# Reading an antibody interface with a DUF424 family protein

The target is a DUF424 family protein from Candidatus Sysuiplasma superficiale: MFAIKIHRMPRETILAVCDSEILGMKFMDGEKRIEVYRSFYGDREIGEDELGQYMSEATIVNIVGHRSVAKAIELGYVDPERVLVIGKTVHAQFAILLK

The starting binder is an antibody Fv, made of heavy-chain and light-chain variable domains: VH: QVQLVQSGAEVKKPGASVKVSCKASGYTFLEYAIHWVRQAPGQGLEWMGTIYPHTGKTNYAQKFQGRVSMTRDTSTSTVYMELSSLRYEDTAVYYCAREQLTINEDAENPFVITLAYWGQGTLVTVSS VL: QSVLTQPASVSGSPGQSITISCTGTSSAIGGGNYISWYQQHPGKAPKLMIYEVSKRASGVSSRFSGSKSGNTASLTISGLQAEDEADYYCFSRAGSGIYVFGGGTKLTVL

Residues are numbered sequentially along each chain, without an antibody numbering scheme. The site on the target includes a helical surface bearing Gly52, His66, Val69, Ala70, Lys71, Ile73, Glu74 and Leu75. A loop adds Gly76, Tyr77, Asp79, Pro80, Glu81 and Val83, and strands contribute Val85 and Val90.

All structures here are computed, so every effect on binding is a prediction rather than a measurement. Each mutant is made from and compared with the reference, the best design so far.

## 1. Heavy-chain Pro110 to Trp

Problem: What happens when heavy-chain Pro110, in CDR-H3, becomes Trp?

Solution: The mutant scores far below the reference and is dropped. Pro110 rests against target Val85, whereas the mutant has no reliable bound pose. Proline is compact and restricts the backbone, so the bulky indole may crowd this spot or change the shape of the loop.

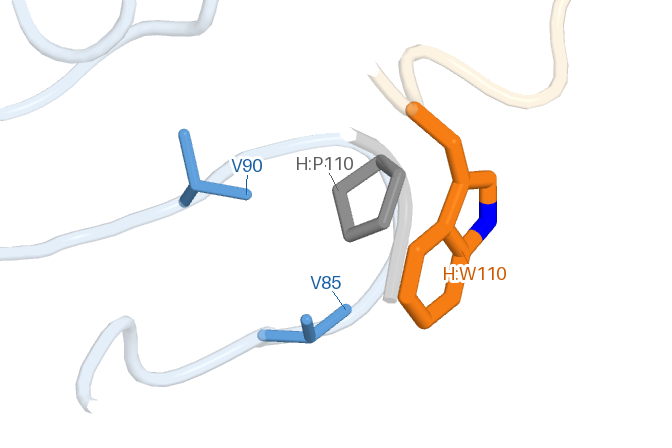
Heavy-chain Pro110 to Trp on the reference pose, with the old side chain gray, the new one orange, and target Val85 and Val90 blue. In every panel, a dashed line is a polar contact in that particular model; the description keeps to bonds found in a majority of the models.

## 2. Heavy-chain His54 to Tyr, Lys57 to Arg and Glu105 to Lys

Problem: How does the design fare with heavy-chain His54 to Tyr and Lys57 to Arg in CDR-H2, plus Glu105 to Lys in CDR-H3?

Solution: It is expected to be a much weaker binder, and the reference stays. In the reference, His54 lies against target Gly52, Leu75 and Tyr77, Lys57 grazes target Gly76, and Glu105 meets target His66. The mutant cannot be placed with confidence. It enlarges a ring, reshapes a positive group and reverses a charge all at once, so this comparison cannot single out a cause.

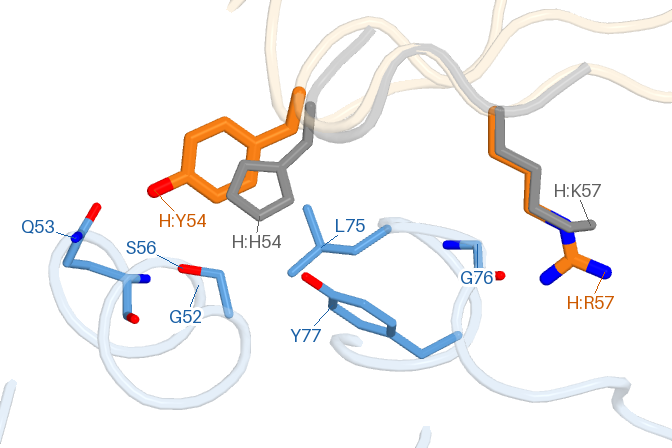
Heavy-chain His54 to Tyr and Lys57 to Arg on the reference pose, with target Gly52, Leu75, Gly76 and Tyr77.

## 3. Heavy-chain Asn109 to Arg

Problem: What is the effect of swapping heavy-chain Asn109 to Arg in CDR-H3?

Solution: This mutant scores far below the reference and is set aside. Asn109 only brushes target Pro80 and Glu81. Arginine might seem a natural partner for that glutamate, but no dependable pose emerges, and the faint original contacts do not explain so large a loss.

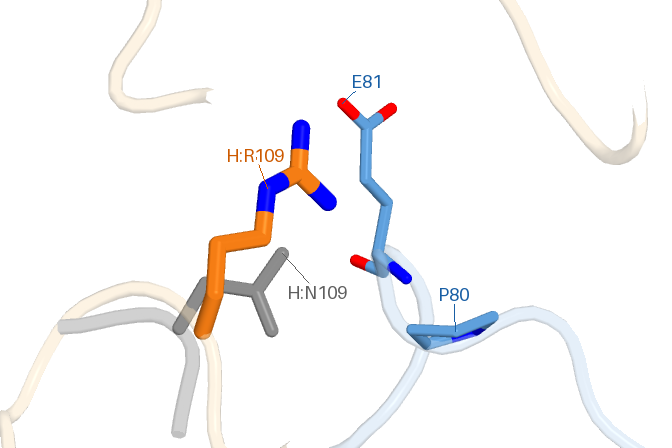
Heavy-chain Asn109 to Arg on the reference pose, beside target Pro80 and Glu81.

## 4. Heavy-chain Glu105 to Lys

Problem: What does heavy-chain Glu105 to Lys, in CDR-H3, do on its own?

Solution: A much weaker binder is expected, so Glu105 stays. The glutamate lies against target His66, and with lysine the binding arrangement becomes uncertain. Histidine can donate hydrogen bonds and sometimes carries a positive charge, so it may prefer an acidic neighbor. This swap could account for the loss in mutant 2, though that does not clear the other swaps made there.

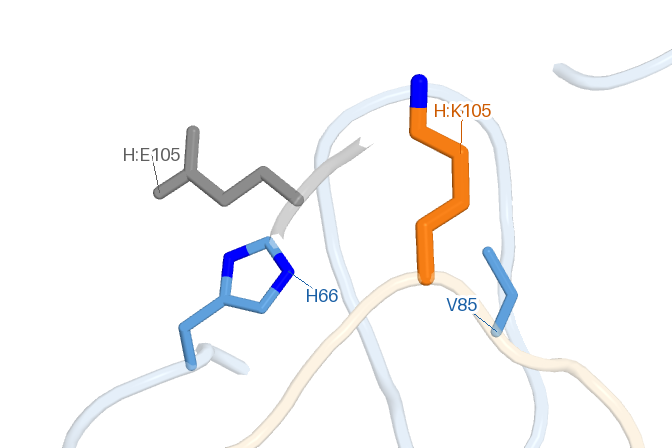
Heavy-chain Glu105 to Lys on the reference pose, with target His66 and Val85.

## 5. Heavy-chain Glu31 to Tyr

Problem: How does changing heavy-chain Glu31 to Tyr, in CDR-H1, affect the design?

Solution: The result scores far below the reference and is discarded. Glu31 forms a salt bridge with target Lys71, although it also sits near the like charge of target Glu48. The mutant has no trustworthy pose. Neutral tyrosine would remove both the attraction and the repulsion, so the loss suggests that the salt bridge matters more, or that the ring is too large.

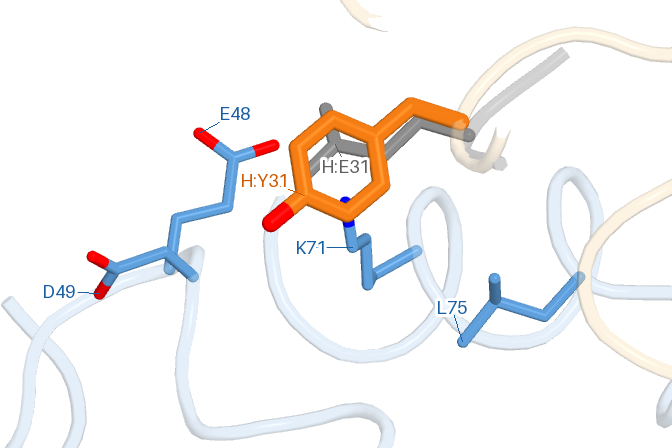
Heavy-chain Glu31 to Tyr on the reference pose, with target Glu48, Asp49, Lys71 and Leu75.

## 6. Heavy-chain Ala33 to Asn, Tyr52 to Arg and Asn109 to Phe

Problem: What follows from combining heavy-chain Ala33 to Asn in CDR-H1, Tyr52 to Arg in CDR-H2 and Asn109 to Phe in CDR-H3?

Solution: The combination is expected to be a far weaker binder, and none of it is kept. Before the swaps, Tyr52 covers target Leu75 and Gly76, Ala33 just reaches target Glu74, and Asn109 skims target Pro80 and Glu81. Afterward, no placement is reliable. Putting a charge where a ring meets a nonpolar surface is a plausible cost, but any of the swaps could be responsible.

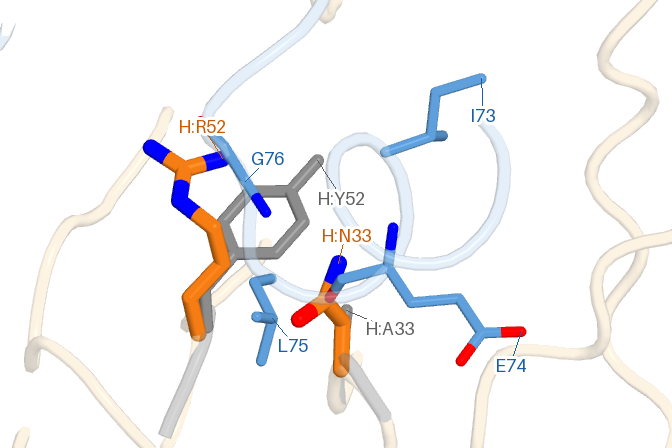
Heavy-chain Tyr52 to Arg and Ala33 to Asn on the reference pose, with target Ile73, Glu74, Leu75 and Gly76.

## 7. Heavy-chain Tyr32 to Asn

Problem: What happens when heavy-chain Tyr32, in CDR-H1, becomes Asn?

Solution: The mutant scores above the reference and takes its place. Both tyrosine and asparagine make only glancing contact with target Glu74, so the contacts do not explain the gain. One possibility is that a polar side chain without a bulky ring is easier to accommodate beside this acid.

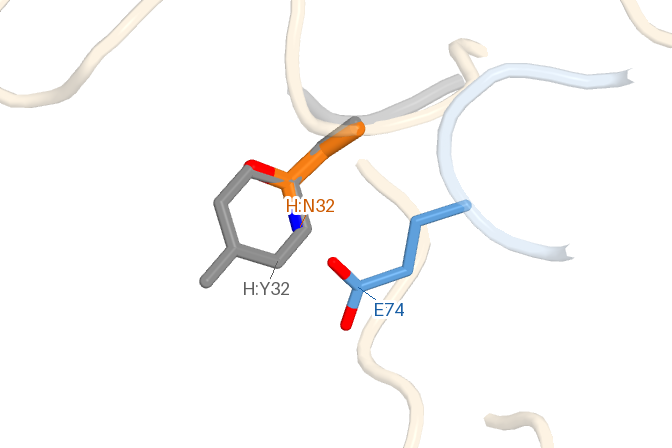
Heavy-chain Tyr32 to Asn beside target Glu74.

## 8. Heavy-chain His54 to Phe

Problem: With heavy-chain Asn32 in place, what does His54 to Phe do in CDR-H2?

Solution: It scores far below the reference, which keeps His54. The histidine nestles against target Gly52, Leu75 and Tyr77, and hydrogen bonds to Tyr77 and the backbone of Gly52. The mutant yields no convincing pose. Phenylalanine offers a ring but lacks histidine's nitrogens, which suggests that this spot needs polar bonding, a small ring, or both.

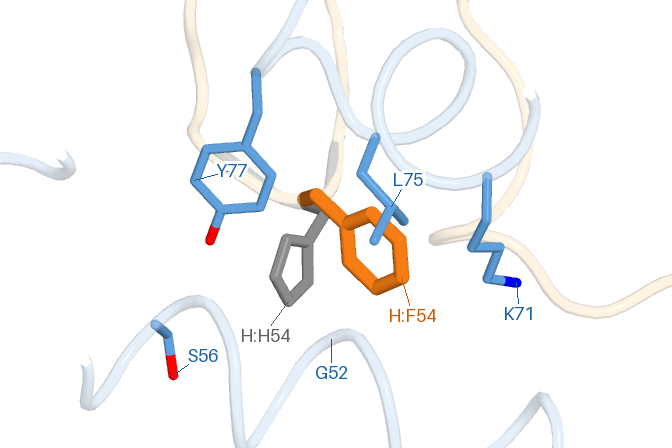
Heavy-chain His54 to Phe on the reference pose, with target Gly52, Ser56, Leu75 and Tyr77.

## 9. Heavy-chain Glu31 to Asp

Problem: How does the design respond to heavy-chain Glu31 to Asp in CDR-H1?

Solution: It is expected to be a stronger binder and becomes the reference. Aspartate keeps the salt bridge with target Lys71, while the close approach to target Glu48 disappears. Being one carbon shorter, it probably preserves the attraction with less repulsion. That reading also fits the loss with tyrosine, which gives up the charge altogether.

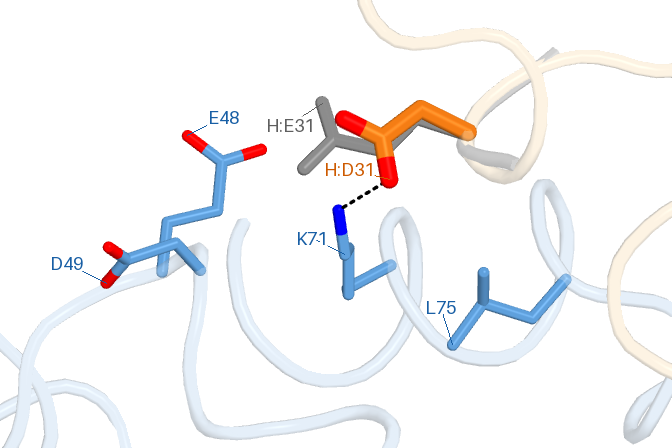
Heavy-chain Glu31 to Asp with target Glu48, Asp49, Lys71 and Leu75.

## 10. Heavy-chain Leu101 to Arg, light-chain Arg93 to Leu and Gly95 to Gln

Problem: What comes of heavy-chain Leu101 to Arg in CDR-H3, together with light-chain Arg93 to Leu and Gly95 to Gln in CDR-L3?

Solution: The mutant scores far below the reference and is not carried forward. In the reference, heavy-chain Leu101 sits against target Ile73 and Glu74. Light-chain Arg93 forms salt bridges with target Asp79 and Glu81 and leans on Pro80 and Glu81, while light-chain Gly95 hardly reaches target Glu81. The mutant's pose is unresolved. Adding charge at a nonpolar contact and removing it beside an acidic loop could both hurt, but their effects cannot be separated here.

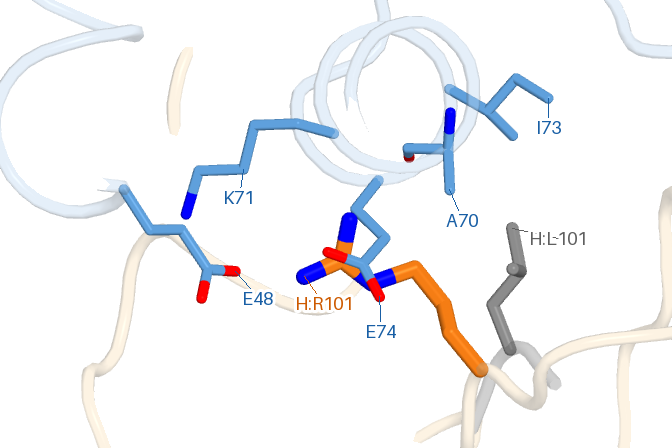
Heavy-chain Leu101 to Arg on the reference pose, with target Ala70, Lys71, Ile73 and Glu74.

## 11. Heavy-chain Asn32 to Lys, Tyr52 to Phe and Ile103 to Val

Problem: What follows from combining heavy-chain Asn32 to Lys in CDR-H1, Tyr52 to Phe in CDR-H2 and Ile103 to Val in CDR-H3?

Solution: A stronger binder is expected, and all three swaps enter the reference. Lys32 forms a salt bridge with target Glu74, which asparagine only grazes. Phe52 covers target Leu75 and Gly76 as tyrosine does, so that contact needs no hydroxyl. The smaller Val103 stays against target His66 but no longer rests on Ala70.

Elsewhere, light-chain Tyr34 gains contact with target Glu81. Heavy-chain Asp106 loses a salt bridge with target Lys88, heavy-chain Pro110 leaves target His66, and light-chain Arg93 leaves target Pro80. The new charge pair is an appealing explanation, but the gain belongs to the swaps as a group.

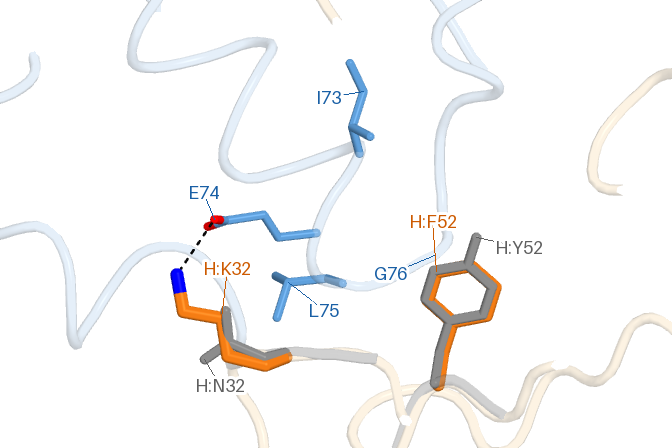
Heavy-chain Tyr52 to Phe and Asn32 to Lys with target Ile73, Glu74, Leu75 and Gly76.

## 12. Heavy-chain Glu105 to Pro

Problem: What is the effect of heavy-chain Glu105 to Pro in CDR-H3?

Solution: This mutant scores far below the reference and is dropped. Glu105 still lies against target His66, and the proline version cannot be positioned reliably. Proline may distort the loop. Since lysine also does poorly here, the loss of the acidic side chain is a possible shared cause.

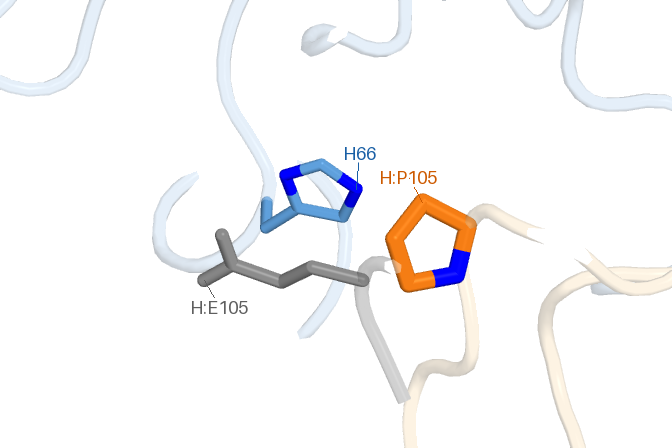
Heavy-chain Glu105 to Pro on the reference pose, beside target His66.

## 13. Light-chain Ser96 to Thr

Problem: What happens when light-chain Ser96, in CDR-L3, becomes Thr?

Solution: The mutant scores about level with the reference, which stays as it is. Serine hydrogen bonds to target Asp79. Threonine, with its extra methyl group, rests against Asp79 and hydrogen bonds to target Glu81 instead. Light-chain Gly97 gains a backbone hydrogen bond to target Asp79, while light-chain Tyr34 loses its contact with target Glu81. The gains and losses appear to cancel.

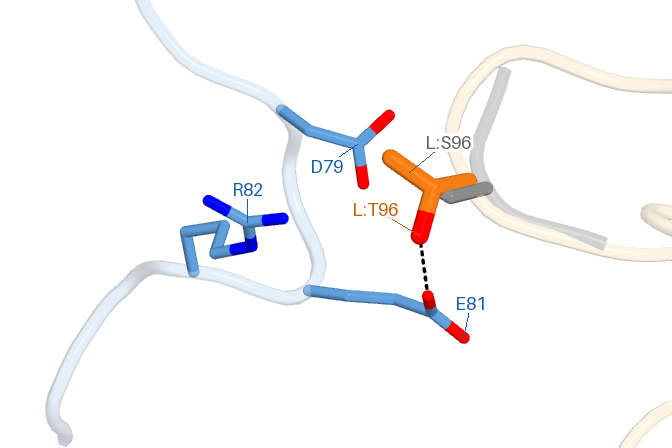
Light-chain Ser96 to Thr with target Asp79, Glu81 and Arg82.

## 14. Light-chain Arg93 to Lys

Problem: How does the design fare with light-chain Arg93 to Lys in CDR-L3?

Solution: It is expected to be a much weaker binder, so Arg93 remains. In the current reference, arginine lies along target Glu81 and forms a salt bridge with it. Lysine pairs with target Asp79 instead, and the pose shifts. Heavy-chain Leu101 loses contact with target Ala70, as does light-chain Tyr34 with target Glu81. Positive charge alone seems insufficient, and arginine's reach and broad guanidinium group may help set the binder's orientation.

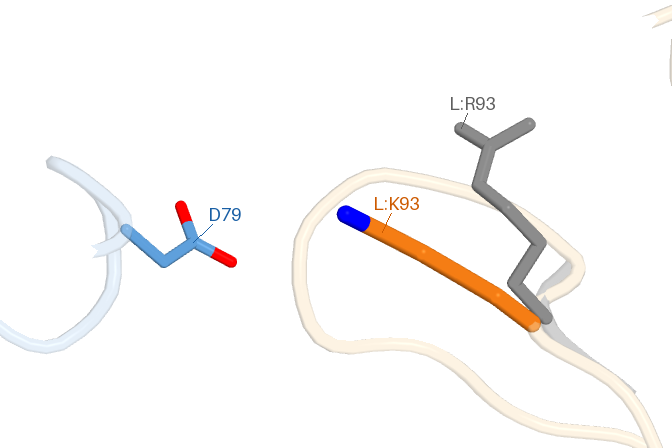
Light-chain Arg93 to Lys beside target Asp79, with the reference binder laid onto the mutant's pose.

## 15. Heavy-chain Phe52 to Gly

Problem: What does heavy-chain Phe52 to Gly do in CDR-H2?

Solution: The result scores far below the reference and is discarded. Phe52 covers target Leu75 and Gly76, and without it no dependable pose is found. Glycine removes the side chain and may loosen the backbone. Since tyrosine and phenylalanine both make this contact, the aromatic ring is probably what counts, a view consistent with the arginine in mutant 6.

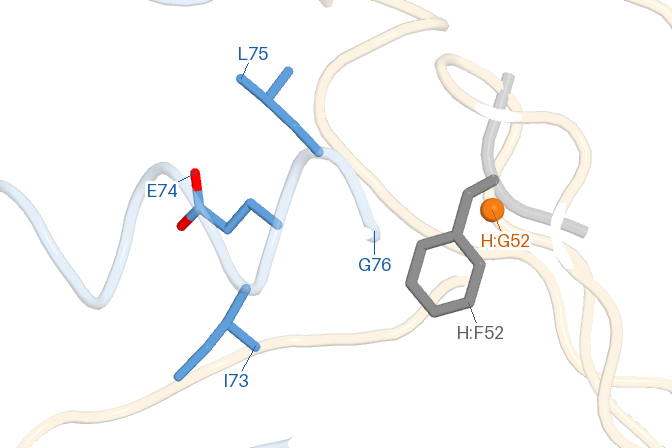
Heavy-chain Phe52 to Gly with target Ile73, Glu74, Leu75 and Gly76.

## The resulting design

The best design overall is mutant 11: VH: QVQLVQSGAEVKKPGASVKVSCKASGYTFLDKAIHWVRQAPGQGLEWMGTIFPHTGKTNYAQKFQGRVSMTRDTSTSTVYMELSSLRYEDTAVYYCAREQLTVNEDAENPFVITLAYWGQGTLVTVSS VL: QSVLTQPASVSGSPGQSITISCTGTSSAIGGGNYISWYQQHPGKAPKLMIYEVSKRASGVSSRFSGSKSGNTASLTISGLQAEDEADYYCFSRAGSGIYVFGGGTKLTVL

It differs from the start by heavy-chain Glu31 to Asp, Tyr32 to Lys (by way of Asn), Tyr52 to Phe and Ile103 to Val. It is expected to be a much stronger binder than the starting design, and its interface is predicted with confidence.

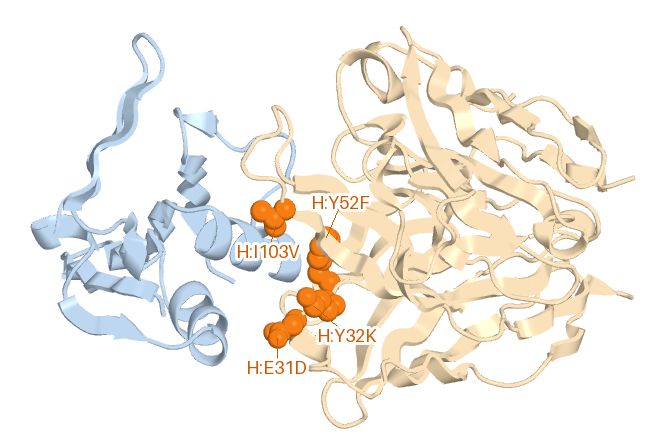
The whole final complex, with the target pale blue, the binder pale orange and side chains that differ from the start as orange spheres.

## What this target wants from a binder

Along the target helix, the predictions favor matched charges. A short acid at heavy-chain position 31 reaches target Lys71 while avoiding Glu48. Heavy-chain Lys32 pairs with target Glu74, although its benefit is seen only alongside other swaps.

Around target Leu75, Gly76 and Tyr77, they favor an aromatic ring at heavy-chain position 52 and a hydrogen-bonding histidine at 54, with heavy-chain Thr55 bonding to the backbone of target Leu75. In CDR-H3, the favored design keeps nonpolar Leu101 and Val103, acidic Glu105 and compact Pro110. Heavy-chain Phe111 fills a largely hydrophobic patch that includes target Val69, Ile73, Val83 and Val90, though no mutant tests it.

At the acidic loop carrying target Asp79 and Glu81, the predictions favor arginine at light-chain position 93 and accept either serine or threonine at 96.

They argue against removing the acids at heavy-chain positions 31 and 105, stripping the ring from 52, making 54 nonpolar, or placing arginine at 109 or tryptophan at 110. Even swaps that keep the charge deserve a close look: a shorter side chain improves predicted binding at heavy-chain position 31 but sharply weakens it at light-chain position 93.